Interviewer: The target is a capsid protein from the unclassified RNA viruses ShiM-2016, possibly a single domain of it.

Target sequence: MSISLKDTKAAAVAYAIYRVRDNRAEYIGPAHSDLSKDMVILTSQAPKVTATSYGNRRSNLNVVQTTQVTTPVSSDQVKRDMKLDASASIPNGATLAQFKELTARLASALADDALVESFFLTGKIEY

Starting nanobody, numbered sequentially along the chain: QVQLQESGGGLVQPGGSLRLSCAASGTIIEETLMGWYRQAPGKERELVASINPDGETSYAESVEGRFTISRDNVKNTLYLQMNSLKPEDTAMYYCRDMLGGSWGQGTQVTVSS

Predicted structure:
Amino acid sequence: MSISLKDTKAAAVAYAIYRVRDNRAEYIGPAHSDLSKDMVILTSQAPKVTATSYGNRRSNLNVVQTTQVTTPVSSDQVKRDMKLDASASIPNGATLAQFKELTARLASALADDALVESFFLTGKIEY
Amino acid sequence: QVQLQESGGGLVQPGGSLRLSCAASGTIIEETLMGWYRQAPGKERELVASINPDGETSYAESVEGRFTISRDNVKNTLYLQMNSLKPEDTAMYYCRDMLGGSWGQGTQVTVSS
Repeated sequence: MSISLKDTKAAAVAYAIYRVRDNRAEYIGPAHSDLSKDMVILTSQAPKVTATSYGNRRSNLNVVQTTQVTTPVSSDQVKRDMKLDASASIPNGATLAQFKELTARLASALADDALVESFFLTGKIEY
Repeated sequence: QVQLQESGGGLVQPGGSLRLSCAASGTIIEETLMGWYRQAPGKERELVASINPDGETSYAESVEGRFTISRDNVKNTLYLQMNSLKPEDTAMYYCRDMLGGSWGQGTQVTVSS
């Protein structure tokens, strides 16, 4: 099984299944090597049902890529990992339509270059 | 040092079959994620098939049902059985150690009447 994502030019990027253990699956992308990560990691925990609650499913999608940046002591580049996580806690029994209101808002935030730059790259939180 | 050597490419008519081989040294193919990629003229390389240490396989939608990835762990050799070949399967085919990032030199597959 593979996951097909899109790069910034809307071209398909295939992530191949490497390892599944417990509730974690690791996928490897085309830029991956010994020294440079290109990974997607999926985790999911089943709802814990109690006498008063059907519980929530907790899931995480993690995108990891290695990039190169300079340091305070040299203009030479060093490798650092970047990570972006999407975490969801979804009540057991929620519909796709209910959940898509959340994914639509998150997707629009991540597509807003001004917001992404000001929040993620410079840390602005007051708009 | 990882070395990957592909073989088995050639000219074949539509509907024919080929089996590609990739002899590996410097890596144990059973212990890594191995894949076949292809690159048609003017196109980017695309993942065609992969096999992980647990033996789980995945395929591009365009080849599912026609291609089969497999390996011989004793010979440390990766295979791609290609059946029902179509002209659009024409490409250079590459073997890859997807965790280490190493590529083979490639073997040409040409499907033409």

Designer: All structures and outcomes here are model predictions, untested by experiment.

Interviewer: The first trial is S50L/R96L. The binder's Ser50, in CDR2, grazes the target's Ala16. Arg96, in CDR3, hydrogen-bonds to the backbone of target Pro30 and His32 and rests against Pro30. If the design acquires both changes, which way does binding move?

Designer: Sharply downward, most likely, with no reliable pose. Leucine's side chain cannot donate hydrogen bonds, which may matter at 96, though either change could be responsible. The starting sequence remains the working design.

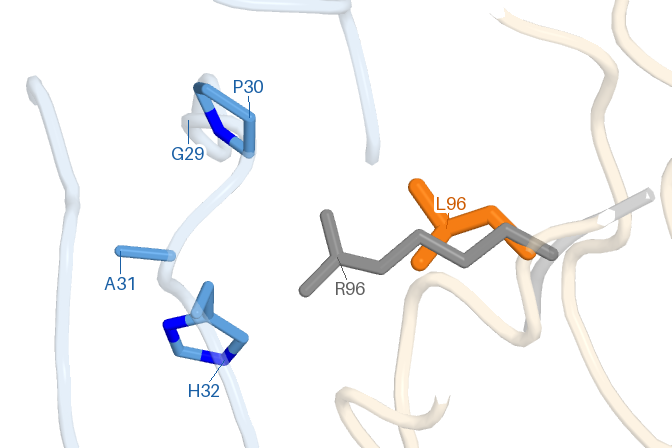
R96L beside target Pro30 and His32, with the old side chain gray, the new one orange and target residues blue. Dashes in these pictures mark polar contacts in a single prediction; the discussion ignores those that don't recur across predictions.

Interviewer: Next is P53T/L99P. Pro53 in CDR2 touches target Tyr18. Leu99 in CDR3 sits against target Tyr18 and Ile28 and pairs its backbone with Asp34's. Is this variant predicted to bind better?

Designer: No, far worse, and its placement is uncertain. Proline lacks a backbone NH and leucine's reach, so it may disrupt both roles of 99. Losing the rigid Pro53 could also contribute.

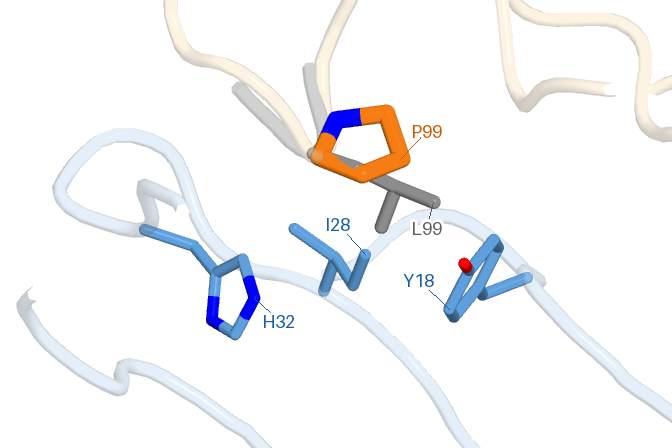
L99P with target Tyr18, Ile28 and His32.

Interviewer: Evaluate G100N/G101H, both in CDR3. Gly100 bonds backbone to backbone with target Asp34, and Gly101 brushes target His32 and Ser33. Better, worse or equivalent?

Designer: A much worse binder, by prediction, without a dependable pose. Glycine allows tight turns and close approach, and at least one of these positions may need that.

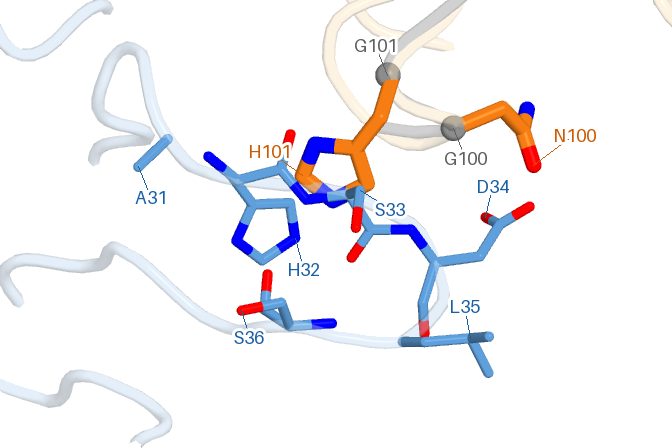
G100N/G101H laid onto the earlier pose, near target His32, Ser33 and Asp34.

Interviewer: What does R96N/G101D do to binding? It replaces the arginine reaching target Pro30 and His32, and the glycine beside Ser33.

Designer: It is predicted to weaken binding greatly, and no convincing complex emerges. Asparagine may be too short to reach that target loop, while aspartate adds bulk and negative charge near it.

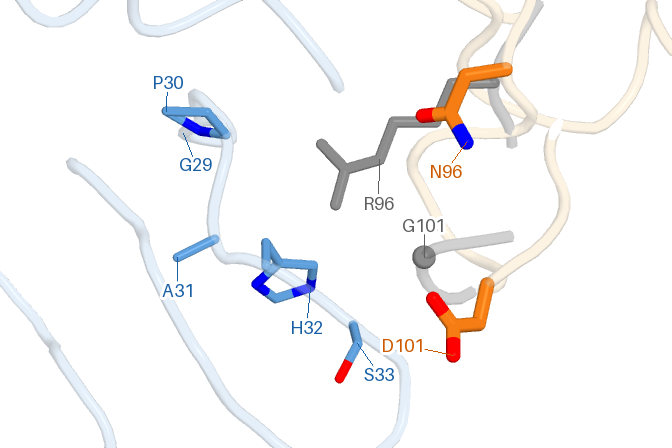
R96N/G101D with target Pro30, His32 and Ser33.

Interviewer: Suppose the working design takes Y59K/G100N. Tyr59 in CDR2 has no consistent target contact, and Gly100 has its backbone bond to target Asp34. Where does binding go?

Designer: Upward, most likely, and this becomes the working design. Asn100 keeps the backbone bond and adds further hydrogen bonding and packing with Asp34. Lys59 just reaches target Ser2. Binder Leu47 and Ser58 gain contact with target Ala16, and Ser58 bonds to Met1's backbone. Neither change can take sole credit, but position 100 evidently accepts asparagine, casting suspicion on G101H earlier.

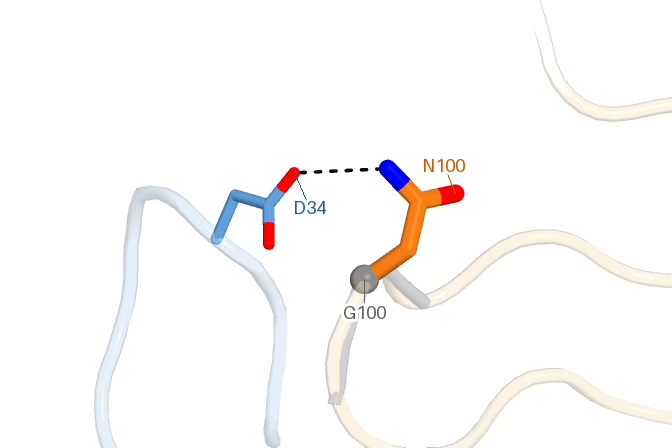
G100N beside target Asp34.

Interviewer: Now S58I/L99Y. Ser58 in CDR2 hydrogen-bonds to the backbone of target Met1 and Ile17 and touches Ser2 and Ala16. Leu99 covers target Tyr18 and Ile28. Is this one predicted to be better?

Designer: No, predicted much worse, with no settled pose. Isoleucine removes the hydroxyl and may crowd a snug site. Tyrosine also enlarges 99, so the cause is ambiguous.

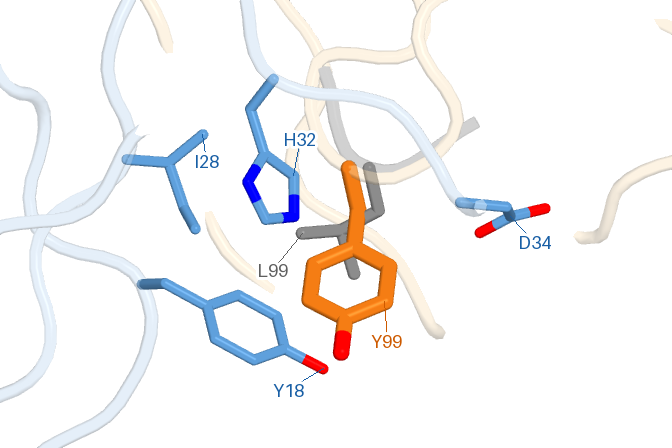
L99Y among target Tyr18, Ile28, His32 and Asp34.

Interviewer: How does N52T/L99F rate? Asn52 in CDR2 lies against target Tyr18 and hydrogen-bonds to its backbone. Leu99 touches the same tyrosine.

Designer: A far worse binder in the model, which cannot place it reliably. Threonine may miss asparagine's backbone bond, and phenylalanine may fit less well than leucine. Both alter the surroundings of Tyr18.

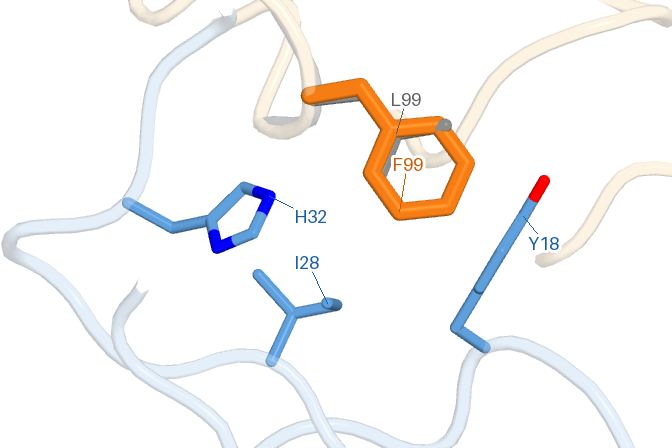
L99F laid onto the earlier pose, with target Tyr18, Ile28 and His32.

Interviewer: What does P53S/G101N do? Pro53 leans on target Tyr18, while Gly101 skims target His32 and Ser33.

Designer: It weakens predicted binding severely and leaves the pose unresolved. Serine gives up proline's nonpolar ring and stiffness, and asparagine restricts a flexible spot in CDR3. Either could explain it.

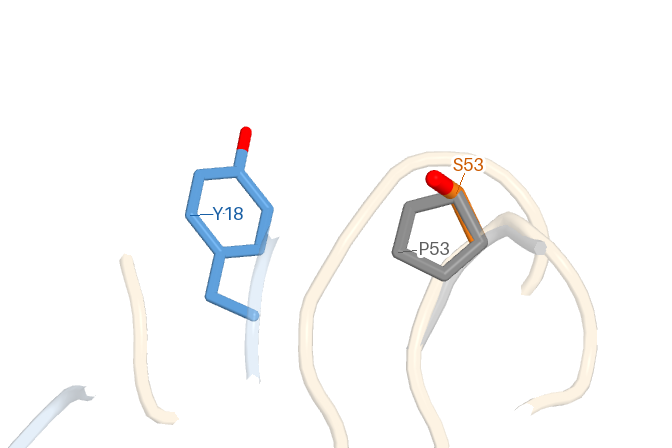
P53S laid onto the earlier pose, beside target Tyr18.

Interviewer: Imagine R96K/N100M. Arg96 holds target Pro30 and His32, and Asn100 hydrogen-bonds and packs with target Asp34. Which direction would binding move?

Designer: Upward, the model suggests, so both changes enter the working design. Lys96 keeps only the bond to Pro30's backbone, and Met100 lies against Asp34 without the hydrogen bonds. The contacts don't explain the gain, although lysine does preserve a long, positively charged donor at 96.

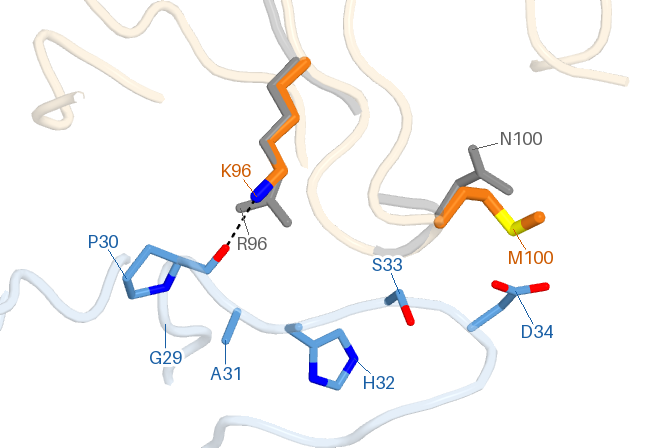
R96K/N100M with target Pro30, His32 and Asp34.

Interviewer: Is E31K/K96R predicted to be the better binder? Glu31 in CDR1 makes no lasting target contact, and Lys96 bonds to target Pro30.

Designer: No, predicted worse. Arg96 regains the His32 bond and the packing on Pro30, while Lys31 stays clear of the target. Restored contacts thus don't guarantee improvement. The charge reversal at 31 might be the cost, or lysine may suit 96 better.

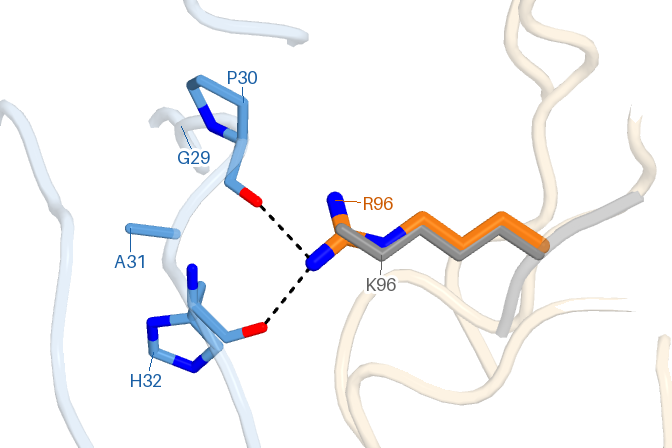
K96R beside target Pro30 and His32.

Interviewer: Evaluate T57S/S58A in CDR2. Thr57 pairs its backbone with target Met1. Ser58 bonds to the backbone of Met1 and Ile17 and touches Met1, Ser2 and Ala16.

Designer: About equivalent in predicted binding, so the working design stands. Ser57 only grazes Met1, and Ala58 keeps just its packing there. Those hydrogen bonds appear dispensable. If S58I hurt earlier, bulk is a likelier reason than the missing hydroxyl.

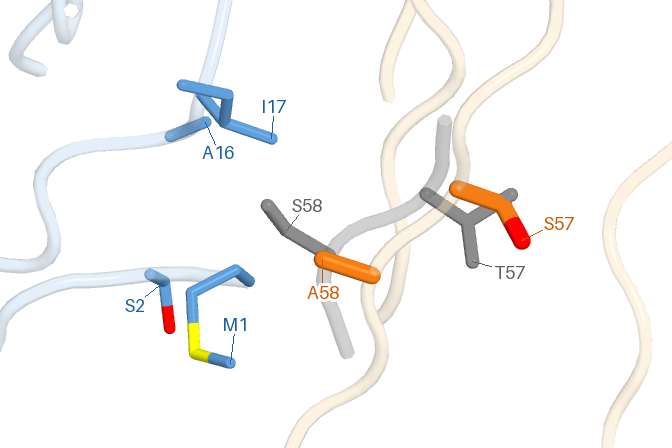
T57S/S58A with target Met1, Ser2, Ala16 and Ile17.

Interviewer: What happens to binding with M100S/G101D? Met100 rests on target Asp34, and Gly101 lightly touches target His32 and Ser33.

Designer: It is predicted to fall steeply. Ser100 makes only glancing contact with Ser33 and Asp34, while Asp101 presses against Ser33. Lost packing may contribute, as may placing an acid near the acidic Asp34.

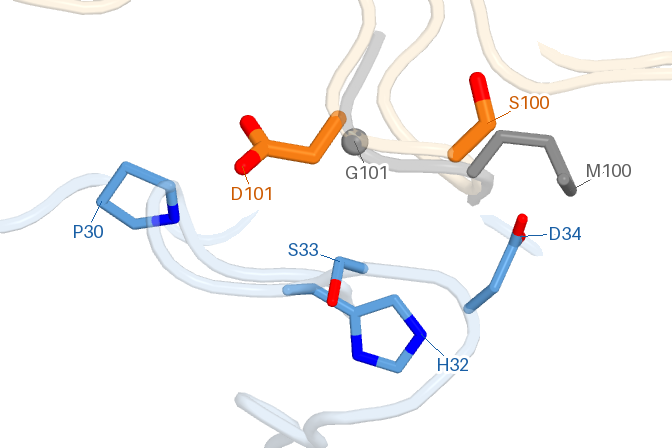
M100S/G101D with target His32, Ser33 and Asp34.

Interviewer: Say the working design acquires L33P/M98T. Leu33 in CDR1 contacts target Tyr18 and Ile28, and Met98 in CDR3 now touches Ile28 too. Which way does binding go?

Designer: Far downward, most likely, with no trustworthy pose. Both changes shorten side chains covering a hydrophobic patch on the target's strands, and proline may also distort the binder's backbone.

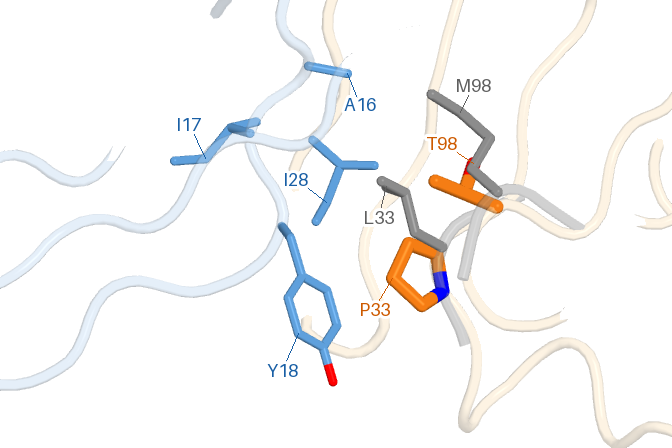
L33P/M98T laid onto the earlier pose, with target Ala16, Tyr18 and Ile28.

Interviewer: Next is D54L/T57V in CDR2. Asp54 forms a salt bridge with target Arg21, and Thr57 has its backbone bond to target Met1. Is that predicted to be better?

Designer: No, predicted worse. Leu54 loses steady contact, while Val57 retains the backbone bond. Binder Glu44 also ends up near target Asp7, pairing like charges. Losing the salt bridge is a plausible cause, though it isn't isolated.

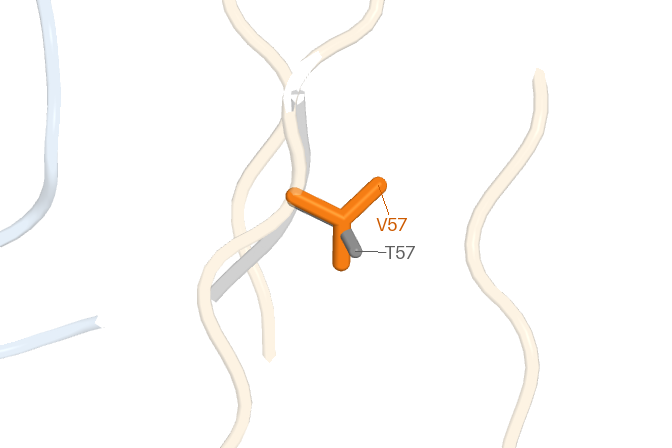
T57V, with no target residue close enough to be drawn.

Interviewer: Evaluate M98L/G101P. Met98 lies on target Ile28, and Gly101 borders target His32 and Ser33. Better, worse or equivalent?

Designer: Much worse, by prediction, and the model finds no firm arrangement. Leucine stays hydrophobic but is branched, whereas proline locks a formerly flexible backbone. I suspect 101 more, since every variant replacing that glycine fares badly, though always with a second change.

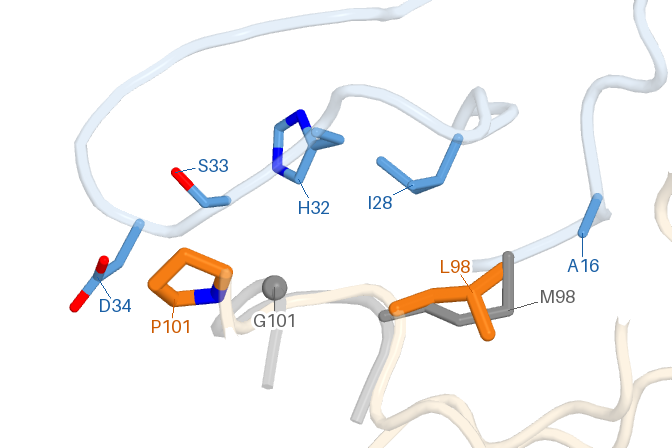
M98L/G101P with target Ile28, His32 and Ser33.

Interviewer: What does L33G/N52L do to binding? Leu33 covers target Tyr18 and Ile28, and Asn52 bonds to Tyr18's backbone.

Designer: It weakens binding drastically in the prediction, leaving no credible pose. Glycine removes the hydrophobic cover, and leucine cannot supply asparagine's side-chain hydrogen bond. Both losses probably undermine the hold around Tyr18.

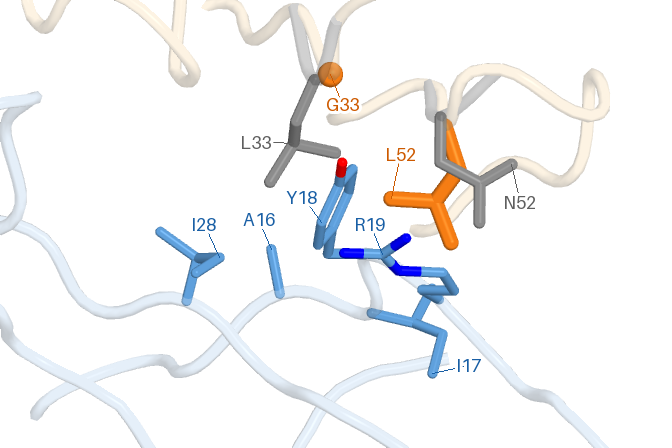
L33G/N52L laid onto the earlier pose, with target Tyr18 and Ile28.

Interviewer: And if the working design takes K96N/L99Y? Lys96 bonds to target Pro30, while Leu99 touches target Tyr18 and Ile28 and shares a backbone bond with Asp34.

Designer: Binding most likely drops a long way. Asn96 makes no steady contact, and binder Ser58 loses its contacts with target Ala16 and Ile17. Tyr99 keeps leucine's contacts, so an aromatic ring can fit. That points toward the short side chain at 96, without clearing tyrosine.

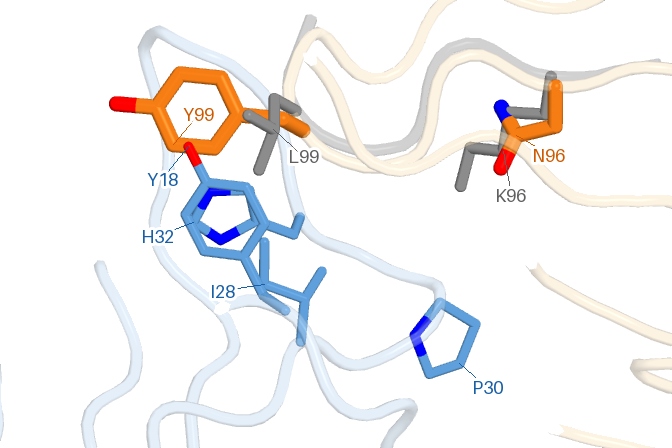
K96N/L99Y with target Tyr18, Ile28, Pro30 and His32.

Interviewer: Which design comes out best overall?

Designer: The one carrying Y59K/R96K/G100M relative to the start. It is predicted to bind better than the starting nanobody, with moderate confidence in its interface.

Final sequence: QVQLQESGGGLVQPGGSLRLSCAASGTIIEETLMGWYRQAPGKERELVASINPDGETSKAESVEGRFTISRDNVKNTLYLQMNSLKPEDTAMYYCKDMLMGSWGQGTQVTVSS

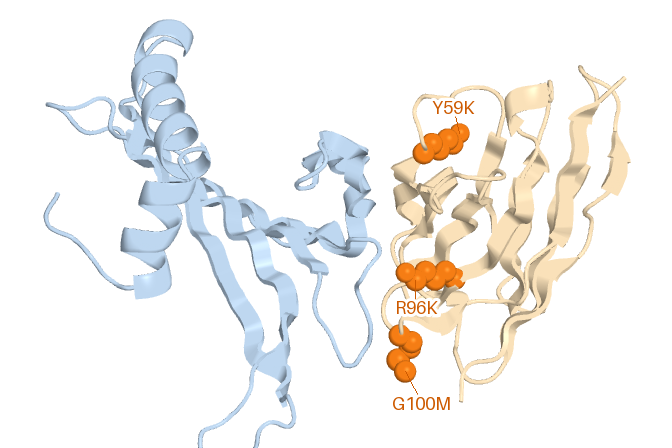
The final complex, with the target pale blue, the binder pale orange and side chains differing from the start as orange spheres.

Interviewer: So what does this target want from a binder?

Designer: The predictions favor hydrophobic cover over target Tyr18 and Ile28, supplied by binder Leu33, Pro53, Met98 and Leu99, with framework Leu47 against target Ala14 and Ala16. Around that, they favor Asn52 bonding to Tyr18's backbone, an acid at 54 facing target Arg21, and a long, positive donor at 96 reaching target Pro30.

Against target Asp34, they favor keeping the backbone bond from 99 and placing methionine or asparagine at 100, followed by glycine at 101. Positions 57 and 58 tolerate small side chains, and Lys59 is carried along with little contact.

The modelled results argue against shortening 96, adding bulk at 58 or 101, introducing proline at 33, 99 or 101, and reshaping the hydrophobic cluster. Since every trial pairs two changes, each single-position preference remains an inference.